Nanobody swaps against a bacterial cupin

A glutamate sits in a loop of the target, a bacterial quercetin dioxygenase-like cupin family protein, ringed by polar side chains of the starting nanobody. Nobody has measured binding here: every structure and outcome is a computer prediction.

Target: MTLGVRRQIMGYDGQVMMVKVWFQKGAEGYMHEHFHSQCSYVASGKFQVTVNGKMKVLSGGDGFYVEPDQLHGLICLEEGVVVDFFSPMRTDFLQTEA

Starting nanobody: QVQLQESGGGLVQAGGSLRLSCAASGTTFSIDFTGWYRQAPGKERELVAGISKSDRTIYADSVKSRFTISRDNAKNTVYLQMNSLKPEDTAVYYCAAVLPSNPYQAYWGQGTQVTVSS

Predicted starting complex, target first:
Amino acid sequence: MTLGVRRQIMGYDGQVMMVKVWFQKGAEGYMHEHFHSQCSYVASGKFQVTVNGKMKVLSGGDGFYVEPDQLHGLICLEEGVVVDFFSPMRTDFLQTEA
Amino acid sequence: QVQLQESGGGLVQAGGSLRLSCAASGTTFSIDFTGWYRQAPGKERELVAGISKSDRTIYADSVKSRFTISRDNAKNTVYLQMNSLKPEDTAVYYCAAVLPSNPYQAYWGQGTQVTVSS
């Protein structure tokens, strides 16, 4: 478990998965990649988001898209919540939720 | 579990070059991303360069074209070639590894000092 980050699967089937992630200030989603398409919505807070080397600062009401296999990550600038949607589902998250 | 050891730091004059090494041991086959970060006194740690398992790379704008990241899978080692060094590159350089199952946690090395004198 990573300090300052909490994750909850909100719903899924084979075609889609919705995940809610809470971040404390300073917590990171480190750079990584996966084959799943990802749409993300910043529900609250402020985040420095990098997708494919391009950096933006996003806050509540903003969203971003990650194409399959694009390198991406984020840094929490102000405590908040990001909601991630994956297609297809993240089966690796099902094994780590237990 | 992954252990990382940095090496190759030191004192160099402006315009010079250094090559940093990040040697990984443990369950290294699962590393998804290895990044070089730096932290100068009084500043926050920043990502300088990184390389993914699929060889995608990322560079901070301040080091683009001067630094090159590469990987030798046979040695489980990631390198940072730093050319045309400037005094503002002075920092402790850390390598970090990320596993795909938990992108919210990284494994960190102990760091290596790079000092660029004018």

Numbering is sequential along each chain and follows no antibody scheme. Swapped residues are always the nanobody's, and each mutant is compared with the incumbent, the best design so far.

1. What do D32->N and F33->V do in CDR1? D32 hydrogen-bonds to the backbone of target E33, close to its negative charge, and F33 rests on target M31 and L71. Computed binding goes up, and this mutant becomes the incumbent. N32 keeps the bond, and both new residues touch target H32. Relief of charge repulsion is a likely reason, though the valine may contribute.

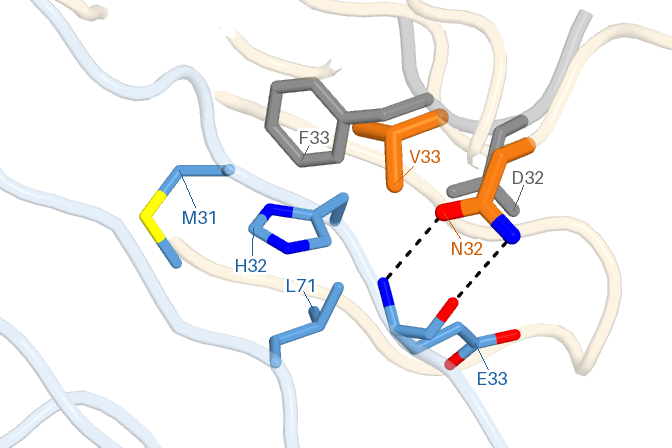
D32->N and F33->V near target M31, H32, E33 and L71, with old side chains gray, new ones orange and target residues blue. Dashes in these pictures mark polar contacts in a single prediction; the text goes by what most predictions agree on, which may be fewer bonds.

2. How do S54->Y and Y104->M fare? S54 in CDR2 hydrogen-bonds twice to target E33, while Y104 in CDR3 covers target V5, V21, F23 and G29. The mutant ranks worse. Y54 only grazes the glutamate and M104 misses G29, so either could be responsible.

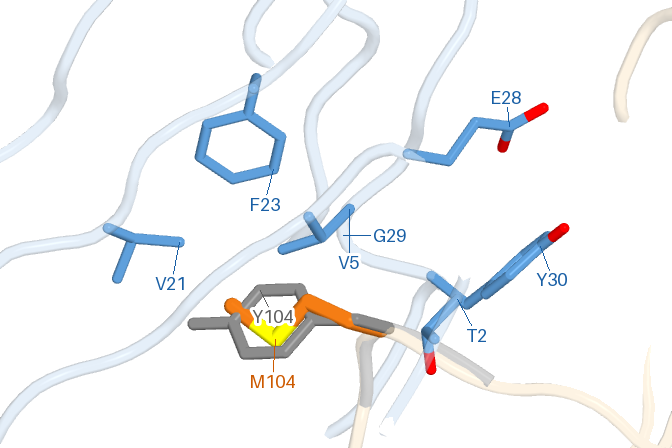
Y104->M among target V5, V21, F23 and G29.

3. What follows from V98->L and Q105->P in CDR3? V98 leans on target Y30, and Q105 brushes target T2 and Y30. The modelled interface deteriorates sharply. No reliable pose emerges, so crowding by leucine or loop strain from proline can only be guessed at.

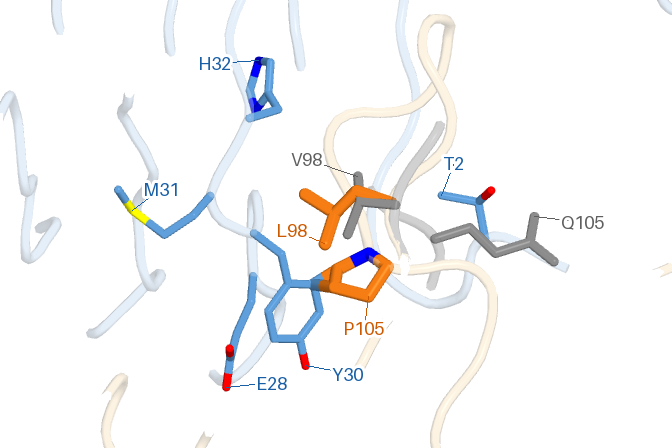
V98->L and Q105->P near target T2 and Y30.

4. And N32->D with A106->K? N32 touches target H32 and bonds to the E33 backbone, while A106 lies against target Y30. Computed binding goes far down. Both new residues keep those contacts, but framework W108 leaves Y30. Restored repulsion with E33 is a plausible cost, as is the long lysine.

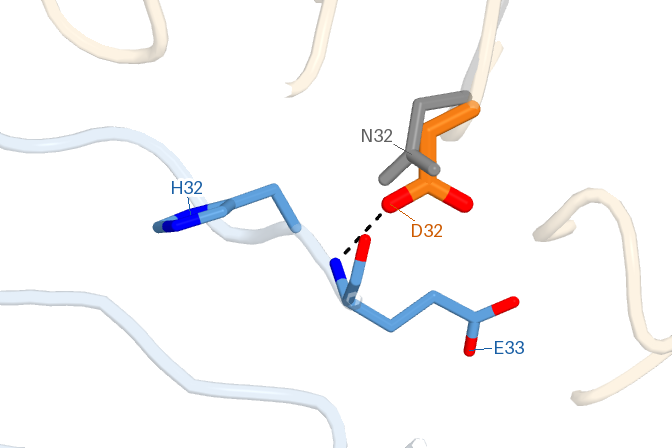
N32->D beside target H32 and E33.

5. What about S52->T and T57->F in CDR2? S52 hydrogen-bonds to target E33, and T57 skims target L71. This pair ranks worse. T52 touches E33 and L71 without the bond, and F57 finds no lasting partner. Threonine's extra methyl may misplace the hydroxyl.

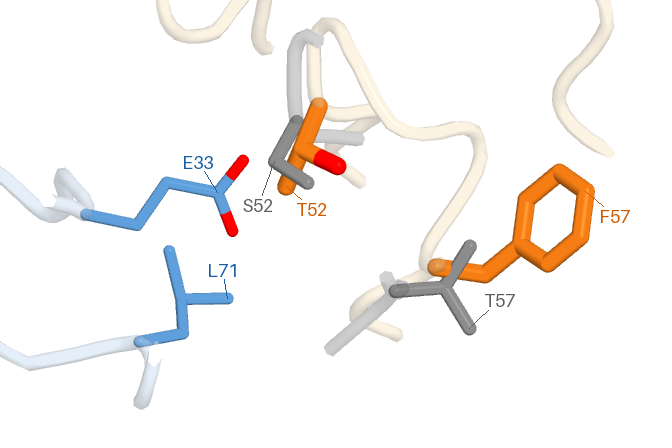
S52->T and T57->F near target E33 and L71.

6. How does S52->E work with S101->N? S52 bonds to target E33, while S101 touches target D92 and bonds through its backbone to target R7. The mutant ranks far worse. N101 keeps its contacts and adds target F93, but E52 sets acid against acid and CDR1 loses contacts, which suggests repulsion shifts the pose.

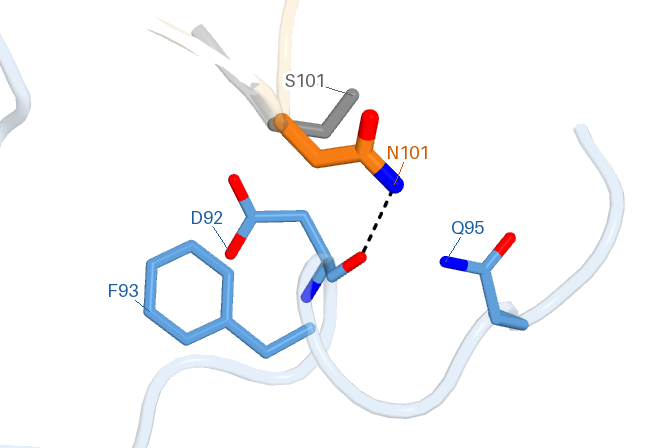
S101->N near target D92 and F93.

7. What comes of P103->T and A106->E? P103 touches target H32 and shares a backbone hydrogen bond with target Y30, which A106 also touches. Computed binding goes down steeply. With no dependable pose, the contacts offer no explanation.

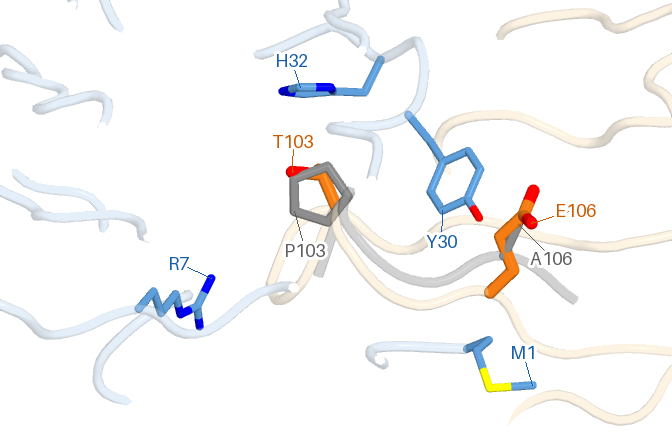
P103->T and A106->E near target Y30 and H32.

8. Where do S101->A and Y104->H lead? S101 meets target R7 and D92, and Y104 covers the hydrophobic patch around target F23. The ranking is about level, so the incumbent stays. A101 keeps both contacts, suggesting the hydroxyl is dispensable. H104 loses target V21 and G29, perhaps compensating by touching T2 and bonding to the E28 backbone.

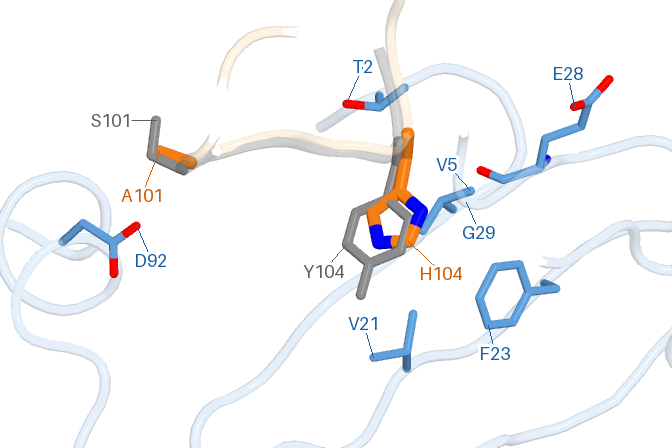
S101->A and Y104->H with target V5, F23, E28 and D92.

9. What if S52->E and S54->Y are combined? Both serines hydrogen-bond to target E33. The modelled interface deteriorates badly. E52 brings like charge close, Y54 lies on target D69, and N32 loses its bond too. The glutamate has probably traded helpful donors for repulsion.

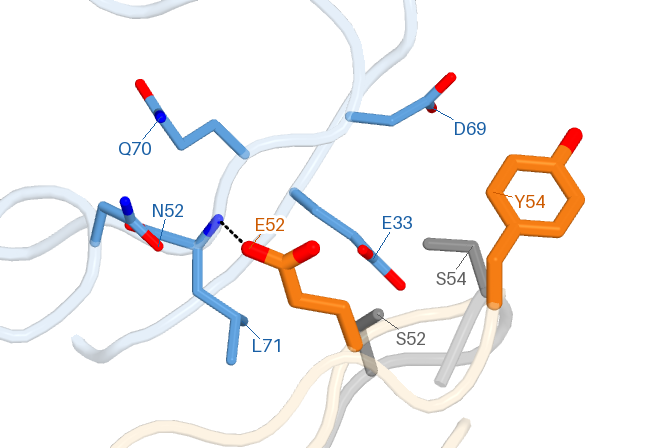
S52->E and S54->Y near target E33, D69 and L71, with the old binder laid onto the new pose.

10. How do N32->I and Y104->W compare? N32 bonds to the backbone of target E33, and Y104 sits on target V5, V21, F23 and G29. They rank far worse. W104 keeps most of that patch and reaches target T2 and R7, but I32 has no steady contact and S52 loses its bond. Isoleucine's lack of a side-chain donor may matter, as may tryptophan's bulk.

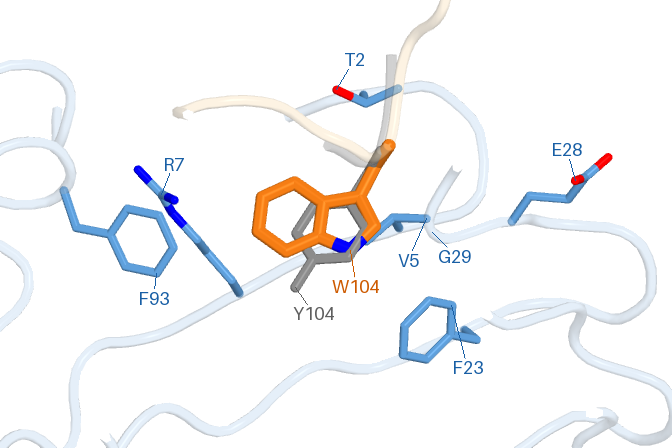
Y104->W near target T2, V5, R7 and F23.

11. What is the effect of L99->F and A106->P? L99 has no regular target contact, and A106 touches target Y30. The modelled interface improves, and both swaps join the incumbent. P106 still touches Y30, and F99 makes no steady contact. The contacts do not explain the gain, though proline may stiffen CDR3 in a useful shape.

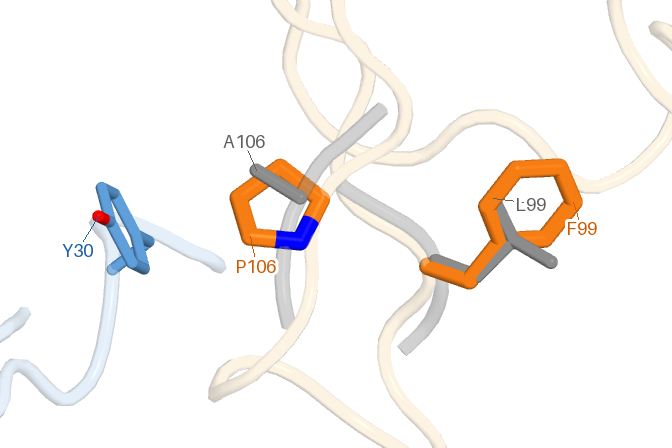
L99->F and A106->P with target Y30.

12. What happens with P100->R and P106->W? The backbone of P100 bonds to target R90, and P106 rests on target Y30. Computed binding goes a long way down. No trustworthy pose is found; losing two prolines while adding bulk may disrupt the loop.

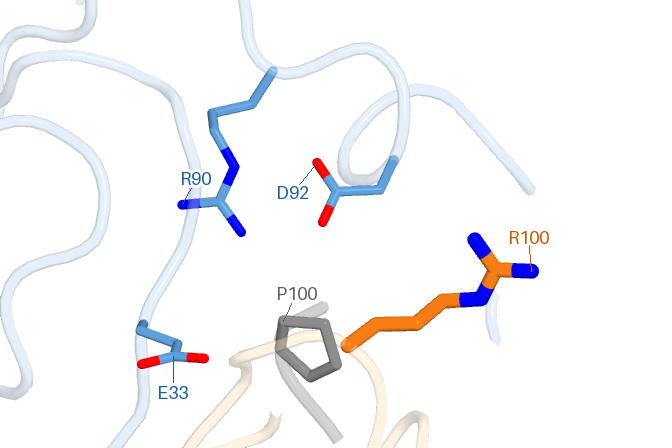
P100->R near target R90 and D92, with the mutant laid onto the earlier design's pose.

13. And N32->R with P103->T? N32 touches target H32 and E33, bonding to the latter's backbone, while P103 meets target Y30 and H32. The mutant ranks much worse. T103 keeps its contacts and R32 forms a salt bridge with E33, but V33 and S52 lose interactions. The bridge may come at the price of the surrounding fit, or the loop may miss its proline.

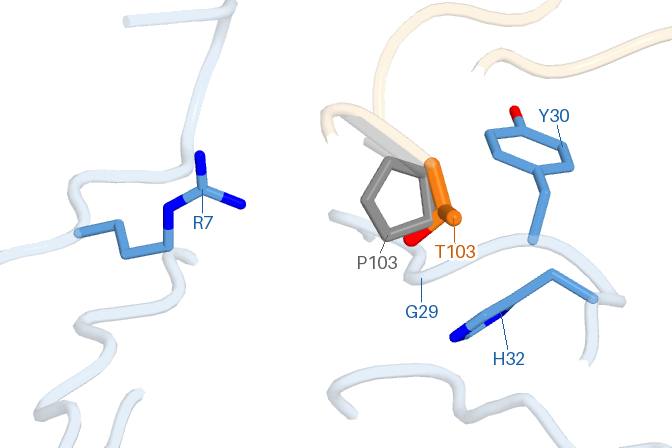
P103->T beside target Y30 and H32.

14. What do S54->R and P100->A bring? S54 bonds twice to target E33, and P100's backbone bonds to target R90. The pair ranks better and is carried forward. Both backbone bonds survive, and R54 lies against target E33 and D69. Positive charge may suit these acids, although no salt bridge appears and the alanine could share the credit.

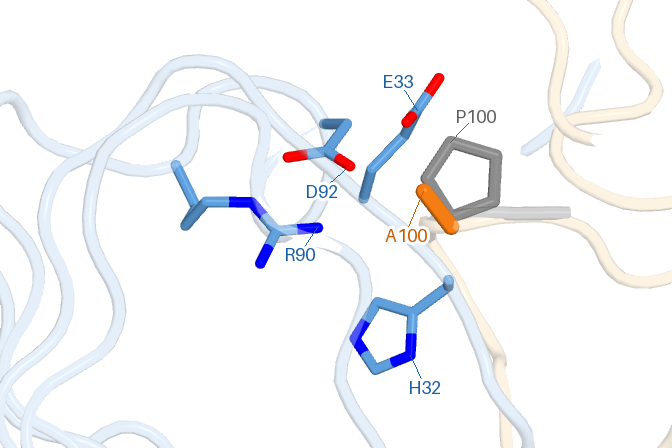
P100->A near target R90 and D92.

15. How about R54->I and S101->P? R54 touches target D69 and E33, with a backbone bond to the latter, and S101 meets target R7 and D92. Computed binding holds roughly steady, leaving the incumbent in place. P101 keeps both contacts, and I54 touches both acids without the bond. Packing may therefore count for more than charge at position 54.

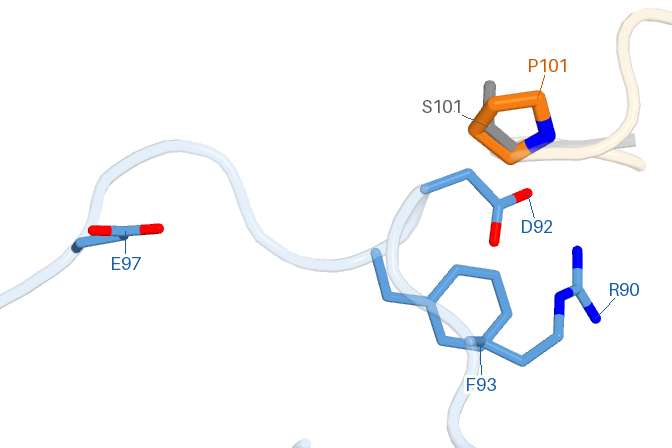
S101->P near target R90, D92 and F93.

16. What results from R56->K and Q105->P? R56 in CDR2 rests on target L71, and Q105 has no lasting contact. The modelled interface deteriorates severely. K56 still touches L71 and P105 grazes target M1 and Y30, which explains little. Both mutants with P105 fare badly, hinting at backbone strain.

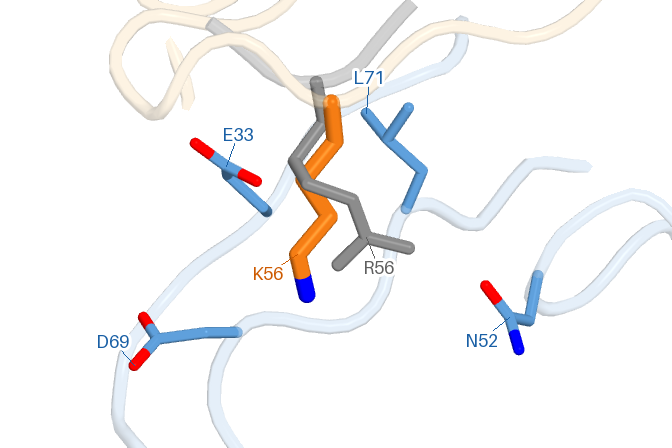
R56->K near target D69 and L71.

17. How do S52->N and K53->H turn out? S52 bonds to target E33, which K53 hardly reaches. Computed binding goes down. H53 and N32 gain bonds to E33 and R54 gains a salt bridge, but N52 scarcely touches it and R54 loses its backbone bond and packing. The original geometry seems worth more than these additions.

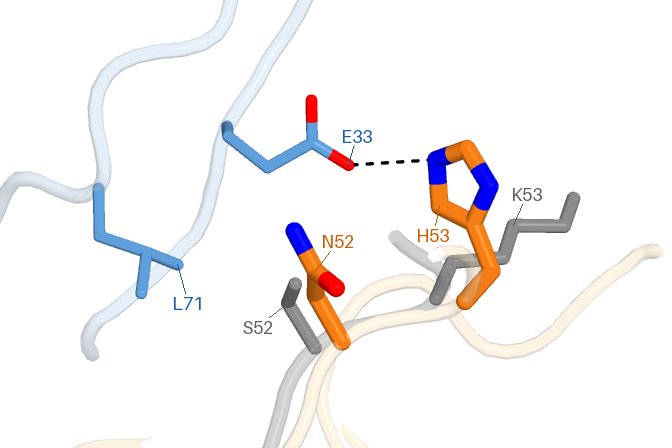
S52->N and K53->H near target E33 and L71.

18. What of S52->D and S101->D? S52 bonds to target E33, and S101 meets target R7 and D92. This mutant ranks worse. D101 keeps its contacts, while D52 loses the bond and puts like charge beside E33. New salt bridges from R54 and R56 to that glutamate apparently cannot offset the change.

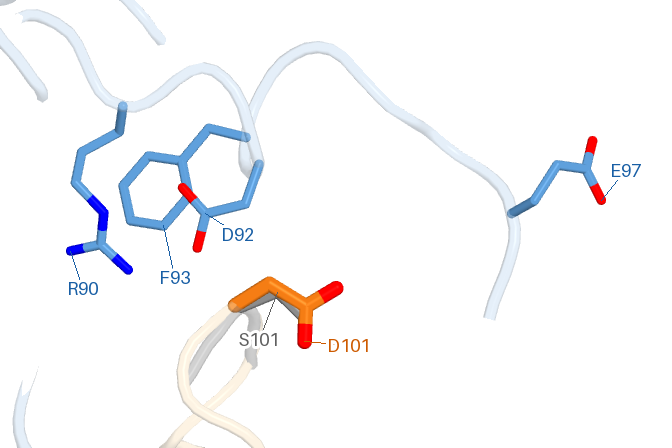
S101->D near target R90 and D92.

19. What do N32->D and I58->L do together? N32 touches target H32 and bonds to the E33 backbone, while I58 in CDR2 lies on target M31 and L71. Computed binding goes down heavily. L58 keeps both contacts, but D32 almost leaves E33 and R54 loses its backbone bond. As in mutant 4, the acid is a likely culprit, though it is never tested alone.

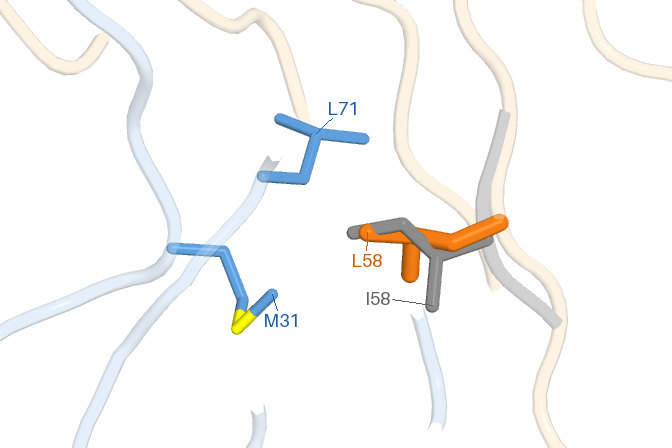
I58->L against target M31 and L71.

The best design is mutant 14, which ranks far better than the start and has a confidently predicted interface. It carries D32->N, F33->V, S54->R, L99->F, P100->A and A106->P.

Final nanobody: QVQLQESGGGLVQAGGSLRLSCAASGTTFSINVTGWYRQAPGKERELVAGISKRDRTIYADSVKSRFTISRDNAKNTVYLQMNSLKPEDTAVYYCAAVFASNPYQPYWGQGTQVTVSS

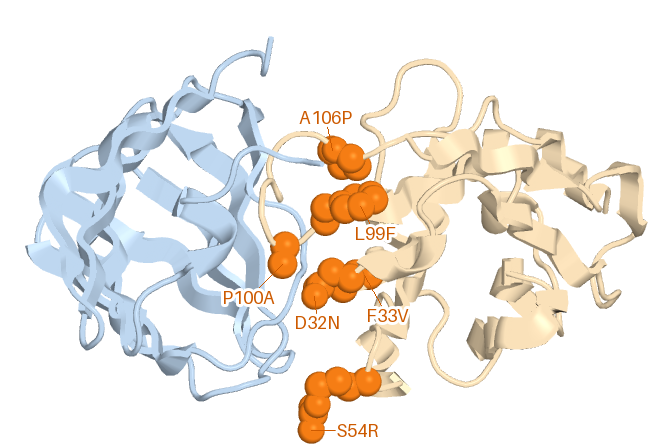
The final complex, target pale blue and nanobody pale orange, with side chains that differ from the start as orange spheres.

So what does this target want? Since swaps came in pairs, preferences at single positions are inferences. Around target E33, the predictions favor compact, neutral hydrogen bonders: asparagine at nanobody position 32 and serine at 52. Position 54 accepts arginine or isoleucine lying against the target's acids, while nanobody V33 and I58 supply hydrophobic contact with target M31.

Target Y30 is surrounded by nanobody Y37, V98, P106 and W108, and pairs its backbone with P103. The target's V5, V21 and F23 patch is best served by a modest aromatic ring at 104, tyrosine or possibly histidine. Nanobody positions 100 and 101 bond to target R90 and R7 through their backbones, and small side chains suffice.

The predictions favor avoiding acids at 32 and 52, tyrosine at 54, threonine at 103, proline at 105, and charged or bulky residues at 106. They also favor preserving the close fit around target E33 over adding salt bridges to it.